# Reading a nanobody's interface with HypA

The nanobody covers a largely helical surface of the hydrogenase maturation factor HypA, where aromatic and aliphatic side chains lie among charged ones. All structures here, and every gain or loss in binding, are computed predictions that no measurement has confirmed.

Target sequence: MHELGVVFRIIDDLTELGKENEIEKIHTVTLQLGEVSGVVPSLLTDAWKWAADRTELMKGAELIIETLPAVTYCEDCKCEYETVAHGKICPNCGSEHTYLLRGNEFLIKEISAT

Starting nanobody: QVQLQESGGGLVQAGGSLRLSCAASGYTGIFDANAWYRQAPGKEREFVAAITDDGSTDYADSVKGRFTISRDNAKNTVYLQMNSLKPEDTAVYYCAALDFRRRLVARYWGQGTQVTVSS

The two are predicted to dock like this:
Amino acid sequence: MHELGVVFRIIDDLTELGKENEIEKIHTVTLQLGEVSGVVPSLLTDAWKWAADRTELMKGAELIIETLPAVTYCEDCKCEYETVAHGKICPNCGSEHTYLLRGNEFLIKEISAT
Amino acid sequence: QVQLQESGGGLVQAGGSLRLSCAASGYTGIFDANAWYRQAPGKEREFVAAITDDGSTDYADSVKGRFTISRDNAKNTVYLQMNSLKPEDTAVYYCAALDFRRRLVARYWGQGTQVTVSS
């Protein structure tokens, strides 16, 4: 998933939210972005500005990005550890039977609107 | 009434190439963006590529370097050049057109074209 694809999804979700809640104007959008999502925040902000400024609902709206820490789970010792610091190898037991628990997603945390 | 029609799908051997076309009718002007999505059996529809009205492009990581989106504004047609095709690229490919210059974003969809890549 790349920055334009992410922005298109956000615009779709916010358009539906605005329709369902009869929102007049969105002023800020707070996005939680996983630190291993592969999305570059500055590029995402640029793409957001381009798209939002073309819509009446979101024109001028600020995108606020909060980074979500990535966490990996070890299936052998059942611990959770920071993904970026250690990767696929569990720092507690050395196992490679690990999977990403969170940190590759994005979600809209909150908006300010009138 | 805006209509999008895909063409160019078919059966191709792995490593081969296809060029998809998406012709738009019933719309005057230039869409804010055009995009391709695909949906494999049992999977969610996923983003493939997009092109903006000023010519900026973006691609899903799985297709970057192999696929190229382009647009011919005179023909109101968007293309997807697909090279080095893999069996994993097998899907129904949908074109989309986006019009942001409304209070509610308008998105138009084509009916889809099947791409099948055999090993």

Numbering runs sequentially along each chain, without an antibody scheme. Every change is made in the binder's CDR loops, and each variant is compared with the working design, the best so far.

## Asp32 to Tyr, Arg107 to Asn

What happens when these charged residues in CDR1 and CDR3 become uncharged?

Result: The pair is predicted to be severely damaging. Binder Asp32 normally forms a salt bridge with target Arg54, as binder Arg107 does with target Asp12. Losing that attraction is a plausible cause, but the variant cannot be placed reliably, so its contacts are unknown.

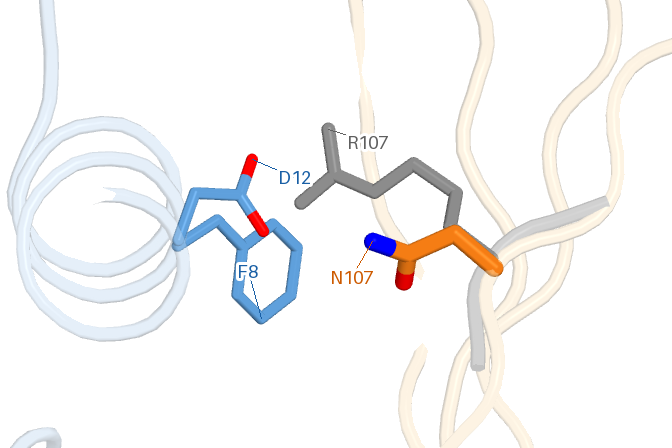
Arg107 to Asn, overlaid on the earlier pose, with the old side chain gray, the new one orange, and target Phe8 and Asp12 blue. Throughout, dashed lines are the polar contacts of just the one model drawn; the text goes by what most predictions agree on, which may be fewer bonds.

## Thr52 to Val, Phe100 to Met

How does the binder fare with a hydroxyl removed from CDR2 and a CDR3 ring exchanged for a flexible chain?

Result: The changes are predicted to be neutral and are not kept. Val52 retains threonine's contact with target Trp50 and adds Leu4. Met100 lies against target Phe8, Trp50, Ala51 and Arg54 as phenylalanine does, but misses Thr55, which binder Val105 picks up. A long nonpolar chain can apparently stand in for the ring.

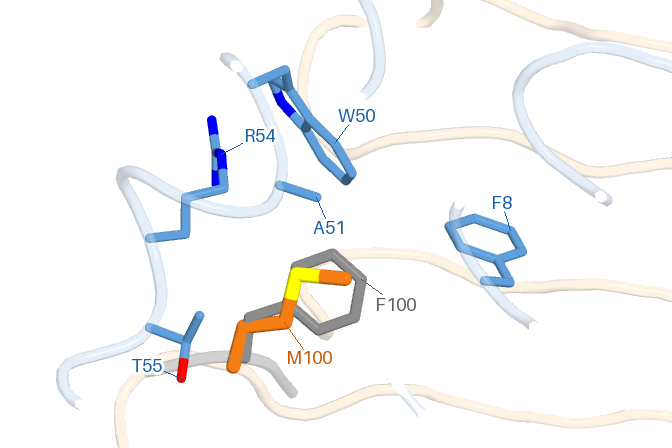
Phe100 to Met beside target Phe8, Trp50, Ala51, Arg54 and Thr55.

## Asp32 to Tyr, Arg107 to Ile

What if Tyr32 comes with a hydrophobic residue at 107?

Result: This variant is predicted to bind far worse. No dependable binding geometry emerges. Neither side chain can form a salt bridge, which may leave target Arg54 and Asp12 poorly matched.

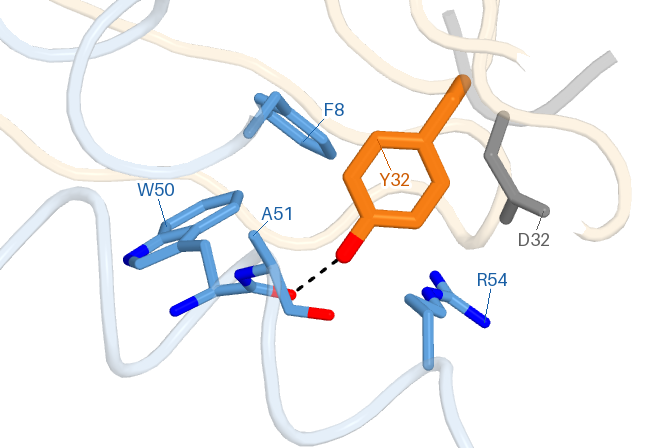
Asp32 to Tyr near target Phe8, Trp50, Ala51 and Arg54.

## Asp53 to Leu, Arg107 to Asn

What follows from pairing Asn107 with a leucine in CDR2?

Result: Much weaker binding is predicted. Binder Asp53 also pairs with target Arg54, so charges facing Arg54 and Asp12 again disappear together. The modelled complex is too uncertain to show which loss matters more.

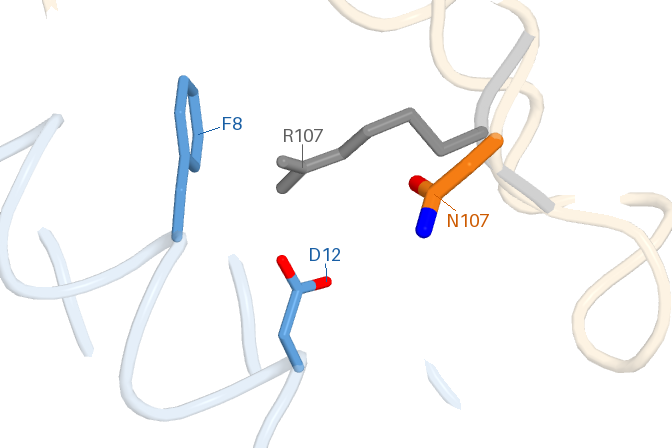
Arg107 to Asn, superimposed on the earlier pose, near target Phe8 and Asp12.

## Asp32 to Leu, Asp53 to Glu

What if one acid becomes hydrophobic while another grows longer?

Result: The combination is predicted to be strongly deleterious. Both aspartates pair with target Arg54 in the working design, whereas the variant has no trustworthy placement. Since binder Arg107 is intact, disturbing the acids around target Arg54 seems sufficient to do harm.

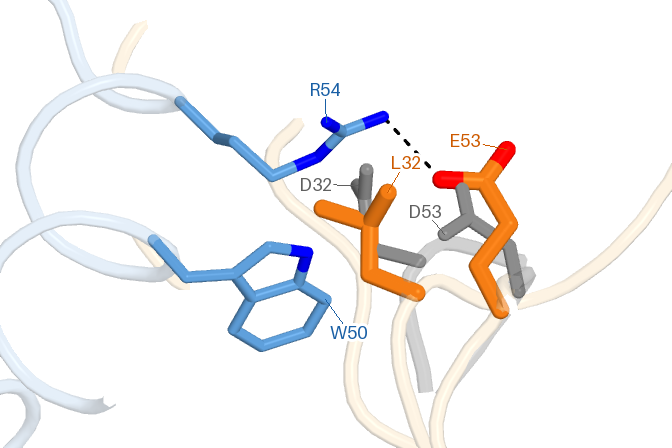
Asp32 to Leu and Asp53 to Glu with target Trp50 and Arg54.

## Asp32 to Glu, Phe100 to Val

How does a longer acid combine with a smaller hydrophobic side chain?

Result: Binding is predicted to be far worse. The new contacts cannot be read with confidence. Glutamate may misplace the charge that meets target Arg54, and valine may be too short to fill phenylalanine's place against target Phe8 and Trp50.

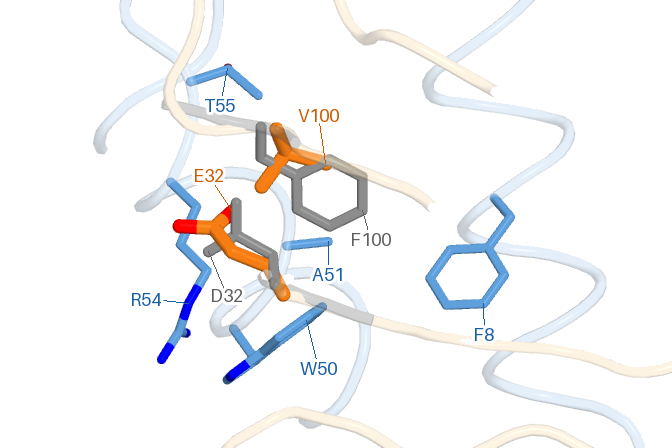
Phe100 to Val and Asp32 to Glu near target Phe8, Trp50 and Arg54.

## Asp54 to Glu, Leu104 to Phe

What do a longer CDR2 acid and an aromatic ring in CDR3 do?

Result: The variant is predicted to bind more tightly and replaces the starting nanobody as the working design. Binder Asp54 has no lasting target contact, but Glu54, one carbon longer, forms a salt bridge with target Arg54. Phe104 keeps leucine's contacts with target Thr15 and Lys19 and adds Gly18 and Leu57. Glycine leaves an open patch on a helix, which may suit a flat ring. Either change could supply the gain.

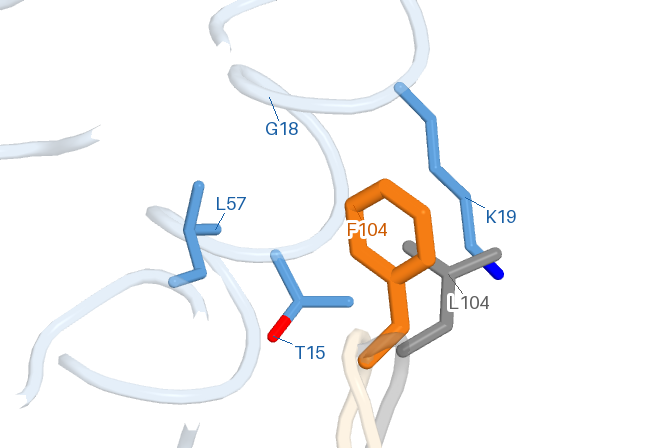
Leu104 to Phe with target Thr15, Gly18, Lys19 and Leu57.

## Arg103 to Asp, Phe104 to Tyr

What comes of reversing a CDR3 charge and adding a hydroxyl next door?

Result: Both are predicted to be tolerated together, with no clear gain, and neither is kept. Arg103 hydrogen-bonds to the backbone of target Ile23 and Glu24, whereas Asp103 only grazes Glu56 and Leu57. Tyr104 retains just Lys19 from the ring's target contacts. A new backbone hydrogen bond between binder Tyr59 and target Met1 may offset these losses.

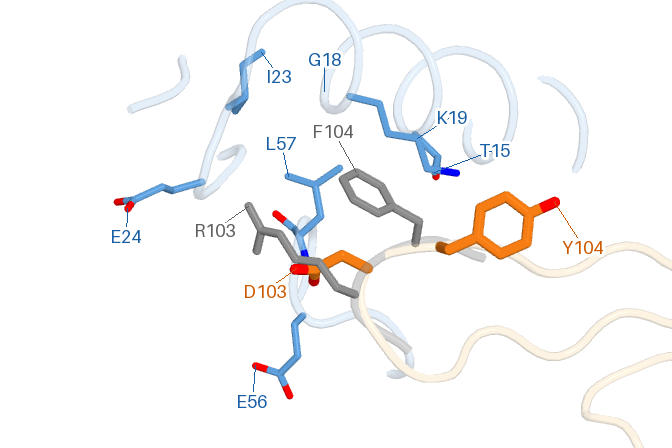
Phe104 to Tyr and Arg103 to Asp near target Lys19, Ile23, Glu24, Glu56 and Leu57.

## Ala50 to Val, Arg102 to His

What is the effect of extra bulk in CDR2 alongside a histidine in CDR3?

Result: The changes are predicted to be very damaging. Val50 touches target Leu4 and Phe8 as alanine does, but binder Thr52 loses Leu4. Arg102 merely brushes target Thr55 and Glu56, and His102 makes no consistent contact. Crowding by valine is possible, though these small differences do not explain so large a drop.

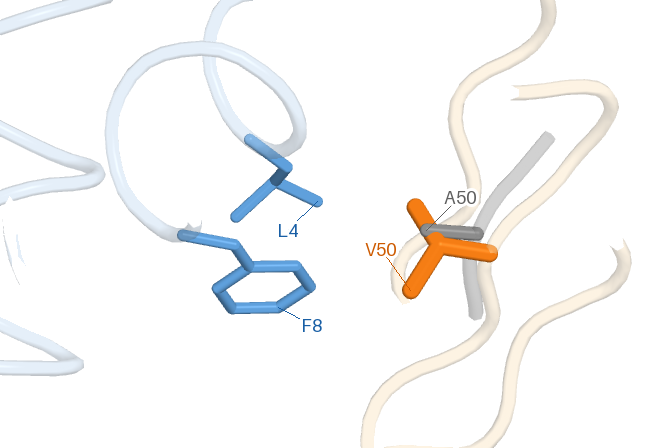
Ala50 to Val beside target Leu4 and Phe8.

## Thr52 to Phe, Phe100 to Ser

What if CDR2 gains a ring while CDR3 gives one up?

Result: The variant is predicted to bind much more weakly. Its position on HypA is unresolved. Serine probably cannot cover the nonpolar patch under Phe100, and phenylalanine may be too large for threonine's spot against target Leu4 and Trp50.

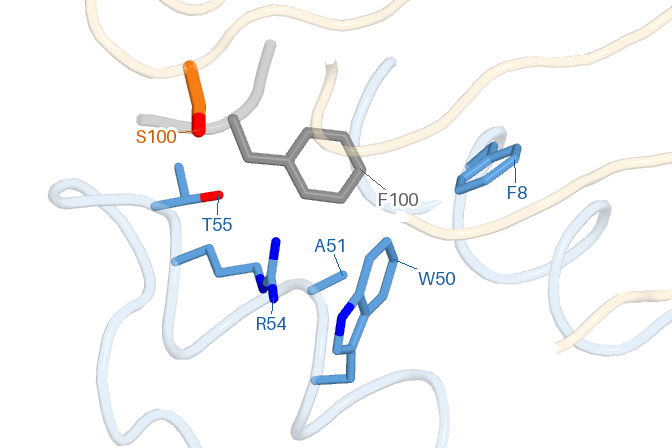
Phe100 to Ser, overlaid on the earlier pose, near target Phe8, Trp50 and Arg54.

## Glu54 to Arg, Phe100 to Ala

How does a CDR2 charge reversal fare with a ring trimmed to a methyl group?

Result: This pair is predicted to bind worse. The binder's new arginine rests on target Trp50, but puts a positive charge beside target Arg54 in place of a salt bridge. Ala100 loses target Phe8, Trp50 and Ala51 and scarcely reaches Arg54 and Thr55. Repulsion and lost packing may both contribute.

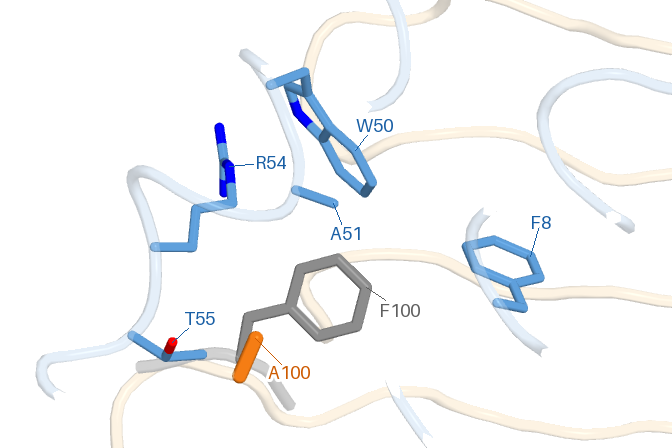
Phe100 to Ala with target Phe8, Trp50, Ala51, Arg54 and Thr55.

## Asp58 to Ile, Arg107 to Pro

What happens when nonpolar residues replace these CDR2 and CDR3 charges?

Result: A strongly deleterious effect is predicted. Binder Asp58 lies against target His2 and Leu4 and hydrogen-bonds to the backbone of Glu3 and Leu4, despite Glu3's like charge. Isoleucine's side chain cannot make those bonds, nor can proline pair with target Asp12. Without a credible model of the complex, these remain possible causes.

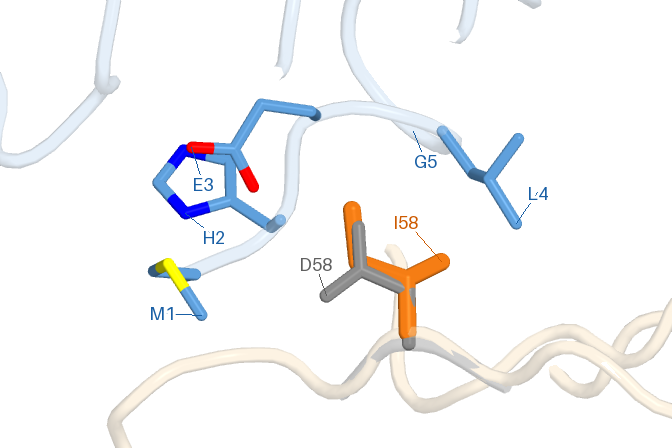
Asp58 to Ile, laid onto the earlier pose, beside target Met1 through Gly5.

## Ala33 to Val, Phe104 to Gln

How does the interface respond to a larger CDR1 residue and a polar chain at 104?

Result: Predicted binding is far weaker. Val33 keeps target Phe8 and adds Trp50, but binder Ala50 and Thr52 lose target Leu4. Gln104 only skims target Thr15 and Lys19, where the ring makes broad contact. Valine may displace its neighbors, and glutamine may suit the helix surface poorly.

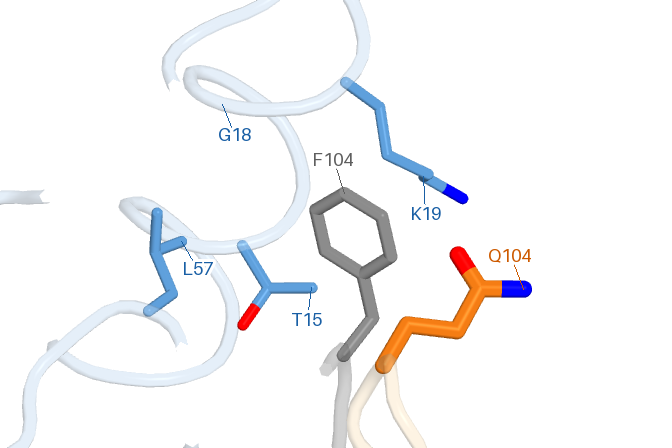
Phe104 to Gln near target Thr15, Gly18, Lys19 and Leu57.

## Leu98 to Trp, Phe104 to Tyr

What do aromatic side chains with hydrogen-bonding groups do in CDR3?

Result: They are predicted to be advantageous, and this variant becomes the working design. Trp98 preserves leucine's contact with target Phe8 and adds a hydrogen bond to Asp12, for which its ring NH is a natural donor. Tyr104 covers target Thr15, Gly18 and Lys19 but loses Leu57. The new bond may help, although neither change is tested alone.

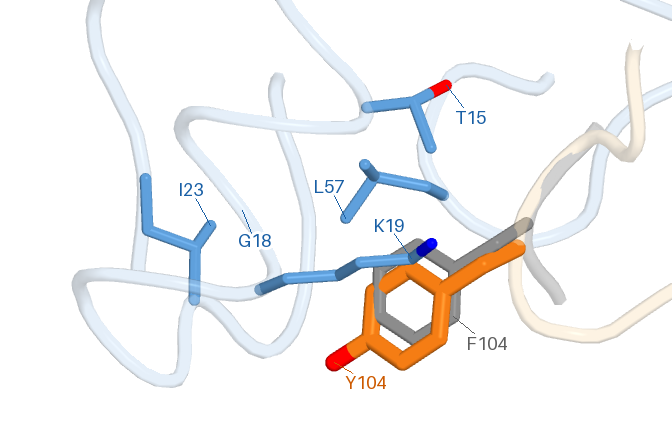
Phe104 to Tyr with target Thr15, Gly18, Lys19, Ile23 and Leu57.

## Asp32 to Met, Tyr104 to Thr

What if the CDR1 acid turns nonpolar and residue 104 shrinks?

Result: The variant is predicted to bind much worse. Met32 touches target Arg54 without aspartate's salt bridge. Thr104 keeps target Lys19 but loses Thr15 and Gly18, and binder Arg103 loses its hydrogen bonds to the target backbone. The missing charge and the missing ring are both plausible causes.

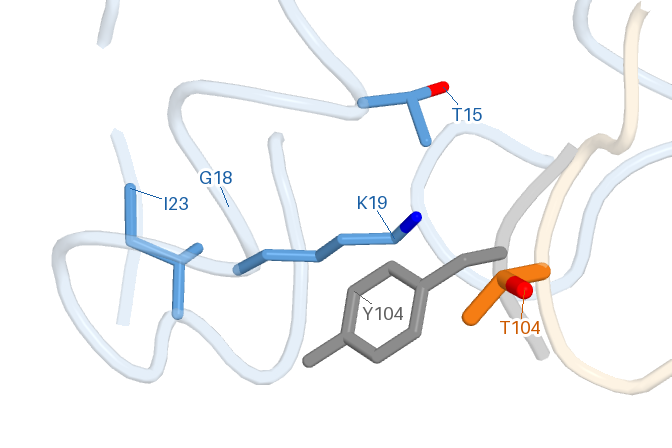
Tyr104 to Thr near target Thr15, Gly18, Lys19 and Ile23.

## Arg103 to Thr, Tyr104 to Phe

What follows from shortening residue 103 and removing its neighbor's hydroxyl?

Result: The outcome is predicted to be neutral, so the working design stays. Thr103 gives up the bonds to target Ile23 and Glu24 and only brushes Glu56. Phe104 holds target Thr15 and Lys19 but not Gly18, while binder Arg107 adds packing against target Asp12. Arg103's hydrogen bonds again appear dispensable.

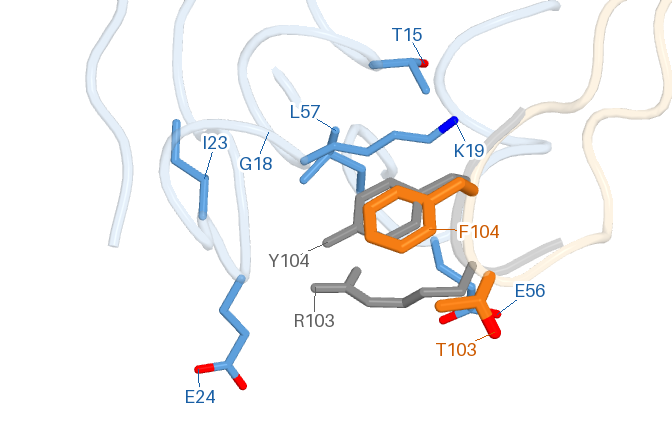
Tyr104 to Phe and Arg103 to Thr near target Thr15, Lys19, Ile23, Glu24 and Glu56.

## The overall best design

The best design carries Asp54 to Glu, Leu98 to Trp and Leu104 to Tyr. It is predicted to bind far better than the starting nanobody, and its interface is modelled with confidence.

Final sequence: QVQLQESGGGLVQAGGSLRLSCAASGYTGIFDANAWYRQAPGKEREFVAAITDEGSTDYADSVKGRFTISRDNAKNTVYLQMNSLKPEDTAVYYCAAWDFRRRYVARYWGQGTQVTVSS

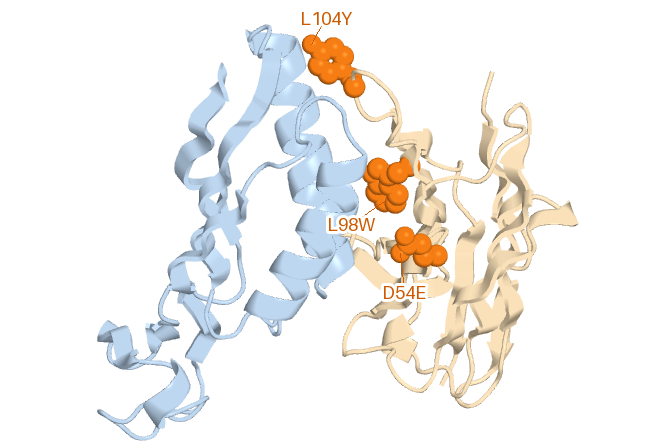
The whole final complex, with HypA pale blue, the nanobody pale orange, and side chains that differ from the start as orange spheres.

## What HypA wants from a binder

Because the changes come in pairs, individual roles are inferences. The predictions favor acids at binder positions 32, 53 and 54 around target Arg54, with aspartate at 32 and the longer glutamate at 54. They also favor keeping binder Arg107 opposite target Asp12, and binder Asp58 against the target's N-terminal backbone.

The patch around target Phe8 and Trp50 suits a large nonpolar residue at binder position 100, such as phenylalanine or methionine. Tryptophan at 98 combines packing with a hydrogen bond, and phenylalanine or tyrosine at 104 suits the helix surface near target Gly18. Binder position 103 appears permissive.

The predictions disfavor variants that remove or reverse the paired charges, shrink residue 100, or put glutamine or threonine at 104. Added bulk at binder positions 33, 50 and 52 also calls for caution, since it appears only in variants predicted to bind far worse.